Nanobody design against a BrnT family toxin

The target was a BrnT family toxin from an Acidobacteriota bacterium, and the sequence used may be one domain of the protein. The binder was a 118-residue nanobody (VHH), numbered sequentially along its chain and not by an antibody scheme. All structures and effects on binding described here were computed, not measured, and may be mistaken.

Target sequence: MFRWDESKREKVIAEHGVDFAGIEDVFDDPFGVYYDDFNHSGEEMRYAVIGKTARYGLVILIFSAQGEEIRFITARRAEKWMVKKYERQRKRY

Starting nanobody: EVQLVESGGGLVQAGGSLRLSCAASGSVRMVYTSRWYRQAPGKQRELVASISGSGSTYYVDSVKGRFTISRDNAENTLYLQMNSLKPEDTAVYYCWDLSAMLAGGDYWGQGTQVTVSS

This is the structural model for those sequences.
């Protein structure tokens, strides 16, 4: 189940032009690239996925998880270097 | 701690079939994306098939039409049905699961060997 803070959703729309409600399909991308980001001392683990969405093309989503719940933290369209990273991983197949 | 365990590999003649299984230990439910990968000797690990939380599937071209990925929600088990096996399918097969990753566990299994003889 996907969840987010509604005030954070509004901030991300205003700052990045990306709506959390419009990117849940990032997890359906068979070529989505996942990263763990453990530099958050003593707190929840955060992850990143770079993957395709129908509405925005390639995005990066920062999220955390507790049990079966995924919580969106922030998102934006992928920058050029992220696109290169995604295409490089895809070419390994 | 969460572990993924693959099973169902073995030695089979070309044209034969095998069904691989992957189960997660602990209370982890496989409700998001799961994938099968394989690694042949001297090669990089490669994607074979993927199933999303919504049930959408993807197959690489070399296995399309021969392999079927599926998941049994009641048994919490990921499967790979492999039909019309070829010697080039010989590899160690690994499952990968997003829910297992998010639980802080080992999101790769130990692998199961599939050997296809001519």
């Amino acid at each position: 189940m996907f969840r987010w803070d509604e005030s954070k959703r509004e901030k991300v729309i205003a700052e990045h032009g990306v709506d959390f409600a419009g990117i849940e399909d990032v997890f359906d991308d068979p070529f989505g690239v996942y990263y763990d980001d453990f530099n958050h001392s003593g707190e929840e683990m955060r992850y990143a996925v770079i993957g395709k969405t129908a509405r925005y093309g390639l995005v990066i989503l920062i999220f955390s998880a507790q049990g079966e719940e995924i919580r969106f933290i922030t998102a934006r369209r992928a920058e050029k270097w992220m696109v290169k990273k995604y295409e490089r991983q895809r070419k390994r197949y | 701690e969460v572990q993924l365990v693959e099973s169902g590999g073995g030695l089979v003649q070309a044209g034969g079939s095998l069904r691989l299984s992957c189960a997660a230990s602990g209370s982890v439910r496989m409700v998001y994306t799961s994938r099968w990968y394989r690694q042949a000797p001297g090669k990089q690990r490669e994607l074979v098939a993927s199933i999303s939380g919504s049930g959408s599937t993807y197959y690489v071209d070399s296995v399309k039409g021969r392999f079927t990925i599926s998941r049994d929600n009641a048994e919490n088990t990921l499967y790979l049905q492999m039909n019309s096996l070829k010697p080039e399918d010989t590899a160690v097969y690994y499952c990968w699961d997003l829910s297992a990753m998010l639980a802080g566990g080992d999101y790769w299994g130990q692998g199961t060997q599939v050997t296809v003889s001519s």

The site on the target included a stretch from Phe27 to Asp36, running from a helix through a loop and into a strand. It also took in the strand residues Tyr47, Phe63, Ala65 and Ile70, the loop residue Glu68, and both ends of the chain. At each step, substitutions were made in the parent sequence, meaning the best design so far, and the variant was compared with that parent.

Step 1. R29K in CDR1 and Y107R in CDR3 were together predicted to stabilize the complex greatly. Binder Arg29 had only packed against target Glu68, whereas lysine also formed a salt bridge with it. Binder Tyr107 had made no steady contact, but arginine paired with target Asp36 and hydrogen-bonded to the backbone of target Tyr34. Binder Tyr32 also gained a hydrogen bond to the backbone of target Ile70. Charge pairing probably helped, although neither substitution was tested alone. Both entered the parent sequence.

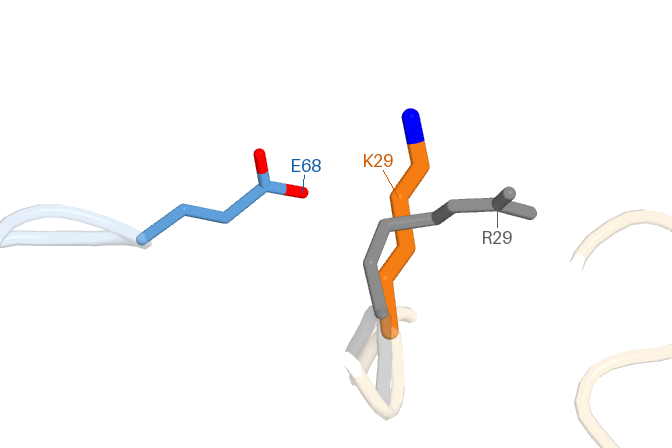
R29K beside target Glu68, with the old side chain in gray, the new one in orange and the target in blue. Here and below, any dashes link polar atoms that lie close in one sampled model; only those that persist from model to model count as bonds in the text.

Step 2. With Y32H in CDR1 and R107E in CDR3, predicted binding was much weaker. Binder Tyr32 had hydrogen-bonded to the backbone of target Met1, Glu68 and Ile70 and packed against target Phe2, Glu68 and Ile70. The smaller histidine kept only the Glu68 bond and the Ile70 packing. Binder Glu107 had no steady partner, plausibly because it shared the negative charge of target Asp36. Either loss could have mattered, and the parent was kept.

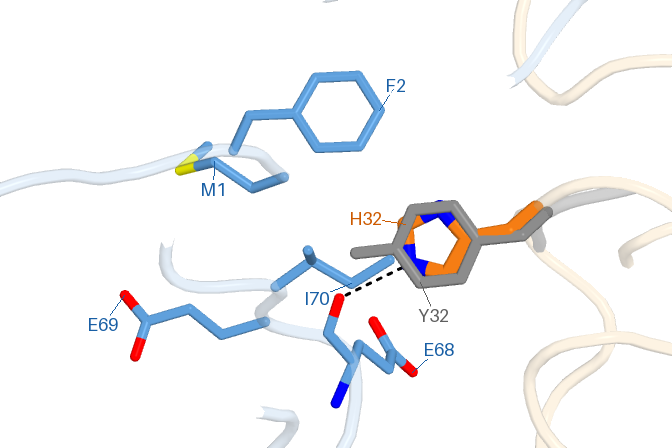
Y32H with target Met1, Phe2, Glu68 and Ile70.

Step 3. Combining S52A in CDR2 with L98I in CDR3 was predicted to destabilize the complex severely. Binder Ser52 had rested against target Asp28, and binder Leu98 against target Phe27 and Tyr34. The variant could not be placed reliably on the target, so the missing hydroxyl and the shifted branch point could not be judged separately. Both were discarded.

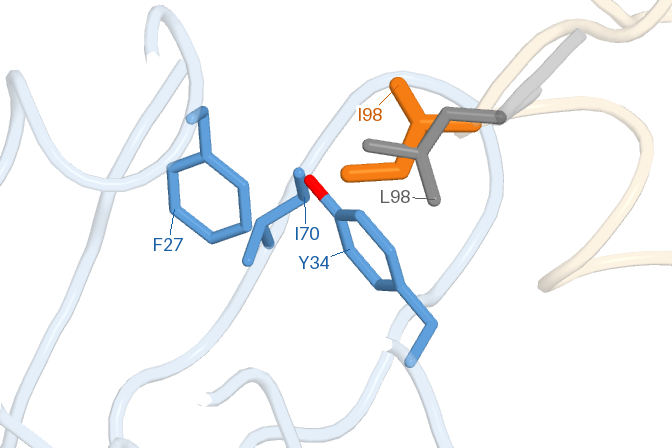
L98I with target Phe27, Tyr34 and Ile70.

Step 4. S52N alone made predicted binding far weaker and was dropped. No dependable binding arrangement emerged. Asparagine is polar like serine but bulkier, so the space beside target Asp28 may have suited only a small polar side chain.

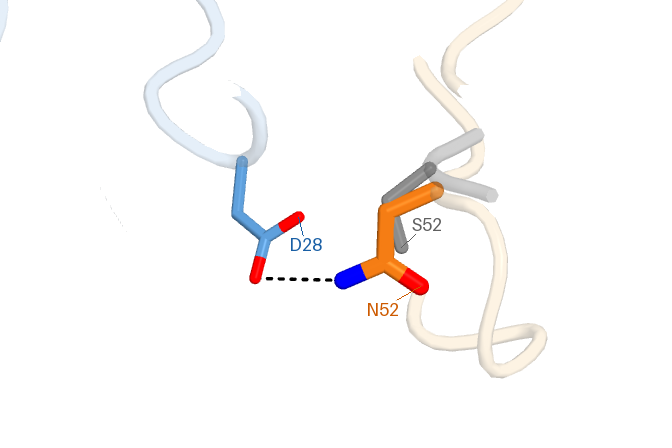
S52N next to target Asp28.

Step 5. L98Y was predicted to be strongly destabilizing, and leucine stayed. The variant's position on the target was uncertain. The aromatic rings of target Phe27 and Tyr34 had offered leucine a nonpolar surface, and a long, rigid tyrosine may not have fitted against them.

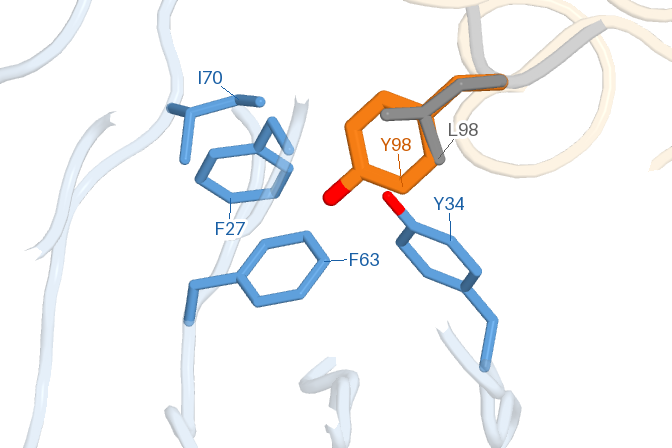
L98Y, laid onto the earlier design's pose, with target Phe27, Tyr34, Phe63 and Ile70.

Step 6. Predicted binding was also much weaker with L98H, which was set aside. Again the model found no convincing placement. Histidine is smaller than tyrosine but flat and polar, suggesting that the contact with target Phe27 and Tyr34 depended on leucine's shape and nonpolar character.

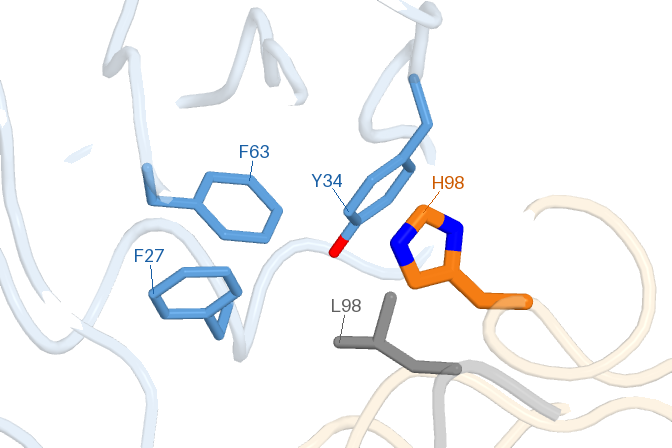
L98H among target Phe27, Tyr34 and Phe63.

Step 7. K29F with L102D, in CDR3, was predicted to destabilize the complex heavily, and neither was retained. Phenylalanine could not reproduce the salt bridge from binder Lys29 to target Glu68. Binder Leu102 had packed against target Tyr47, Phe63, Ala65 and Ile70, with its backbone hydrogen-bonded to that tyrosine. Aspartate seemed ill-suited to so hydrophobic a patch, but without a reliable structure the cause remained open.

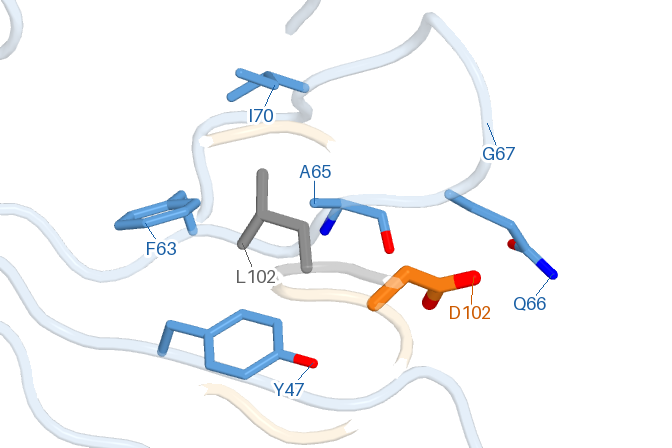
L102D with target Tyr47, Phe63, Ala65 and Ile70.

Step 8. K29R and T33N, both in CDR1, left predicted binding essentially unchanged, so the parent sequence stood. Binder Arg29 packed against target Glu68 without a salt bridge. Binder Thr33 had hydrogen-bonded to the backbone of target Phe27, whereas asparagine only grazed target Phe27, Asp28 and Asp29. Binder Tyr32 lost its bond to target Ile70 as well. The contacts did not explain why these losses cost so little.

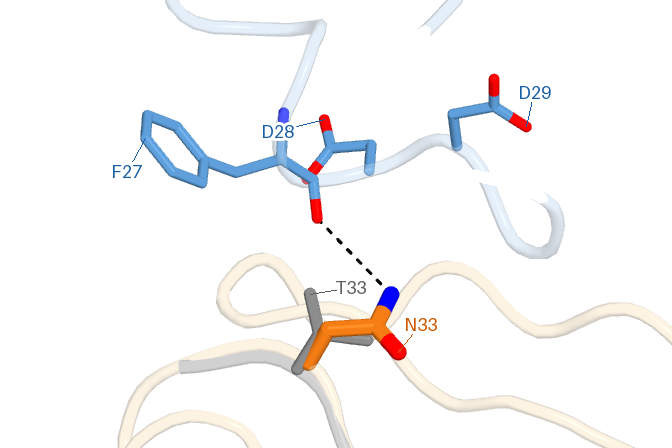
T33N near target Phe27, Asp28 and Asp29.

Step 9. Much weaker predicted binding followed T33L with L102M, and the pair was rejected. Leucine at binder position 33 had no polar group to offer the backbone of target Phe27, while methionine replaced the branched Leu102 with a more flexible chain. The modelled complex was too uncertain to show which mattered.

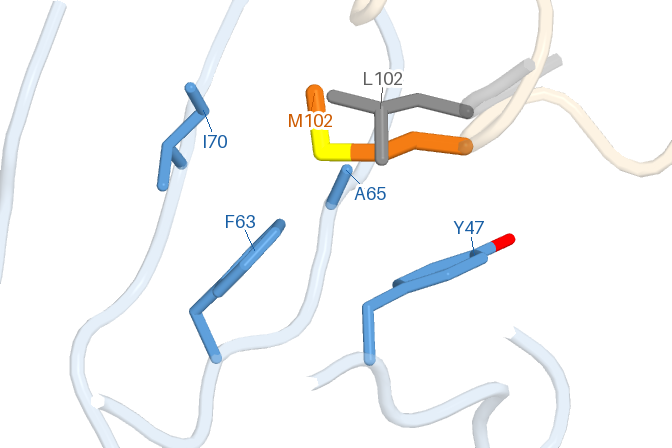
L102M with target Tyr47, Phe63, Ala65 and Ile70.

Step 10. V31I in CDR1 was predicted to stabilize the complex. Binder Val31 had made no steady contact, but isoleucine, one carbon larger, packed against target Glu68. The added reach apparently outweighed the loss of the hydrogen bond from binder Tyr32 to target Ile70. This variant became the parent sequence.

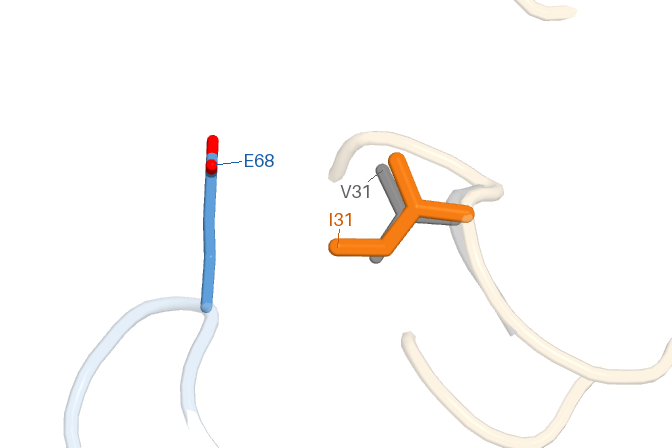
V31I beside target Glu68.

Step 11. Y58R in CDR2, paired with L98I, gave far weaker predicted binding and was not carried forward. The ring of binder Tyr58 had lain against target Pro30 and Phe31, a nonpolar surface that a charged arginine might cover poorly. No trustworthy structure resulted, however, and L98I had also been present in step 3, so arginine could not be singled out.

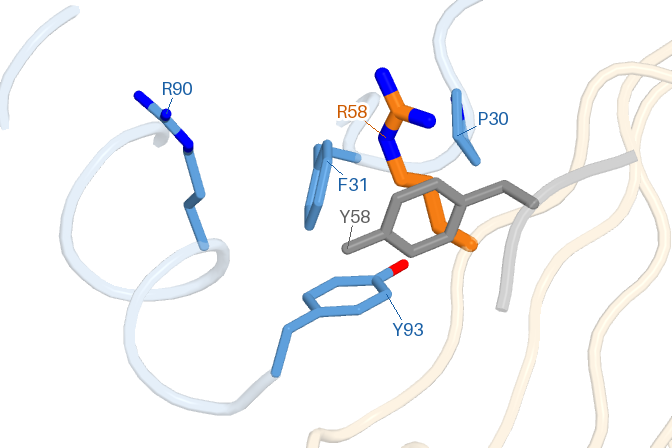
Y58R with target Pro30, Phe31, Arg90 and Tyr93.

Step 12. Together, Y32K and T33I were predicted to destabilize the complex sharply, leaving the parent in place. The variant had no well-defined position on the target. Lysine removed the binder ring that had packed against target Phe2 and Ile70, and isoleucine removed the hydroxyl suited to bonding with the backbone of target Phe27. Either could have loosened CDR1.

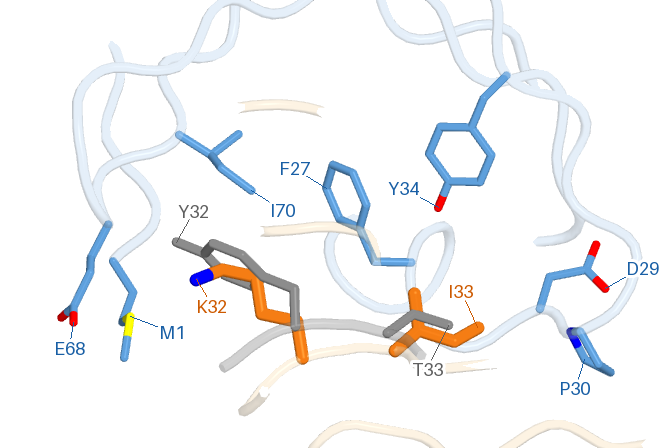
Y32K and T33I with target Met1, Phe27, Glu68 and Ile70.

Step 13. For S54T in CDR2 with L98G, predicted binding was much weaker, and both were dropped. Binder Ser54 had only brushed target Asp28, whereas glycine removed the entire side chain that had met target Phe27 and Tyr34. That made L98G the likelier cause, though it was not isolated and the variant could not be placed with confidence.

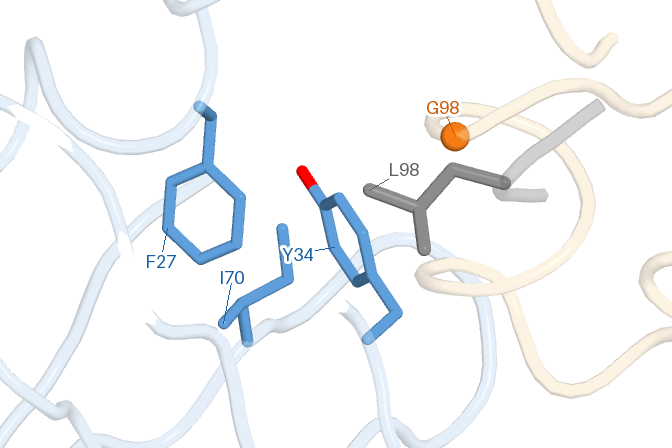
L98G with target Phe27, Tyr34 and Ile70.

Step 14. Y58F made predicted binding stronger and joined the parent sequence. Phenylalanine packed against target Pro30 and Phe31 just as tyrosine had, so the contacts did not account for the gain. Possibly the tyrosine hydroxyl had been a burden beside this nonpolar surface.

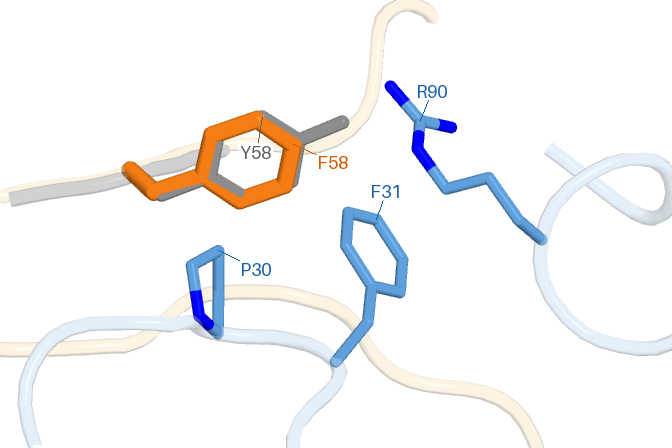
Y58F with target Pro30, Phe31 and Arg90.

Step 15. L102P was predicted to destabilize the complex greatly and was discarded. Proline made only glancing contact with target Tyr47 and no longer packed against target Phe63, Ala65 or Ile70. Binder Leu98 picked up Phe63 and Ile70, and binder Tyr32 packed against target Glu68, but binder Leu47 lost target Phe31. The compact ring probably left the hydrophobic patch underfilled.

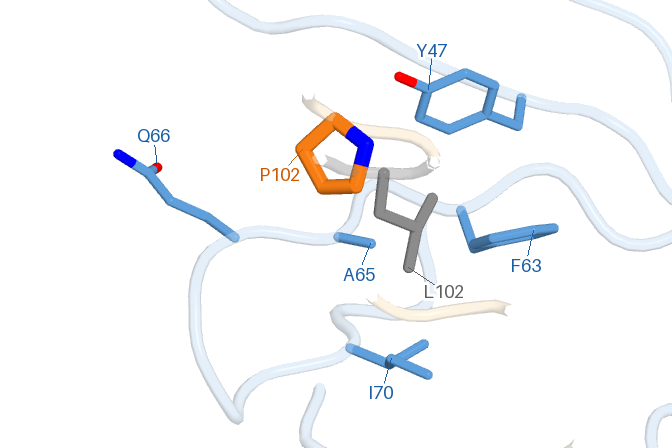
L102P with target Tyr47, Phe63, Ala65 and Ile70.

Step 16. With L102A, predicted binding was far weaker, so leucine was retained. Alanine scarcely reached target Tyr47 and Ala65. Binder Leu98 again extended its packing to target Phe63 and Ile70, and binder Tyr32 packed against target Met1, without making up the loss. Since alanine lacks proline's backbone constraint, missing nonpolar bulk was the simplest shared explanation.

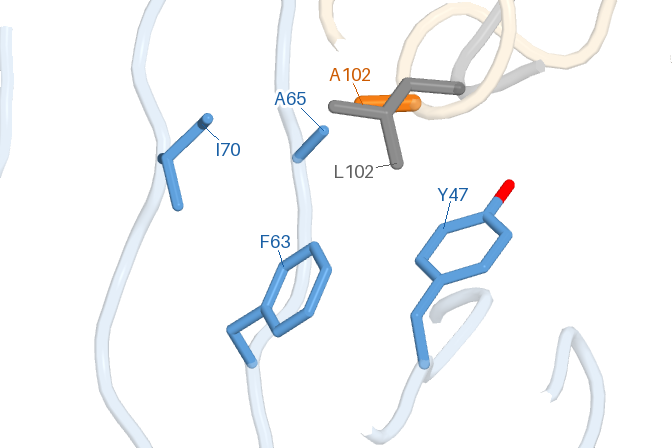
L102A with target Tyr47, Phe63, Ala65 and Ile70.

Step 17. L102E was predicted to destabilize the complex severely and was not kept. Glutamate lost leucine's packing and only skimmed target Asp36 and Tyr47. The salt bridges from binder Lys29 to target Glu68 and from binder Arg107 to target Asp36 also disappeared, despite some new packing by binder Tyr32, Arg35 and Leu98. An acid was probably unsuited both to the hydrophobic patch and to the nearby aspartate.

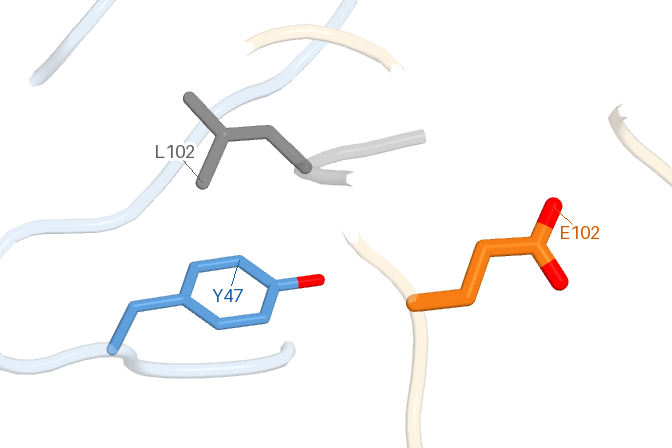
L102E and target Tyr47, with the old binder laid onto the new pose.

The best design overall came from step 14 and carried R29K, V31I, Y58F and Y107R. Its predicted binding was much stronger than that of the starting nanobody, and its interface was modelled with confidence.

Final nanobody: EVQLVESGGGLVQAGGSLRLSCAASGSVKMIYTSRWYRQAPGKQRELVASISGSGSTFYVDSVKGRFTISRDNAENTLYLQMNSLKPEDTAVYYCWDLSAMLAGGDRWGQGTQVTVSS

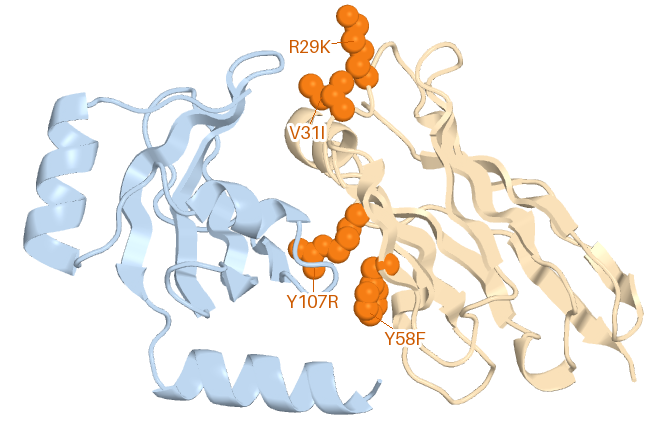
The final complex, with the target in pale blue, the binder in pale orange and the side chains that differ from the start as orange spheres.

For this target, the predictions favored a nonpolar CDR3 core, with binder Leu98 against target Phe27 and Tyr34 and binder Leu102 against target Tyr47, Phe63, Ala65 and Ile70. Around it, they favored binder Ile31 beside target Glu68, Phe58 over target Pro30 and Phe31, and the small Ser52 by target Asp28. On less isolated evidence, they supported keeping binder Tyr32 and a polar residue at position 33, and placing Lys29 and Arg107 opposite target Glu68 and Asp36. Other binder contacts were never varied: Arg35 bonded to the target backbone around Pro30, Trp96 and Met101 packed on target Tyr34, and framework residues 44 to 47 and Val60 met target Arg92 or Tyr93.

The clearest things to avoid were tyrosine or histidine at binder position 98, a small or acidic residue at 102, and asparagine at 52. Every variant that replaced either CDR3 leucine had much weaker predicted binding.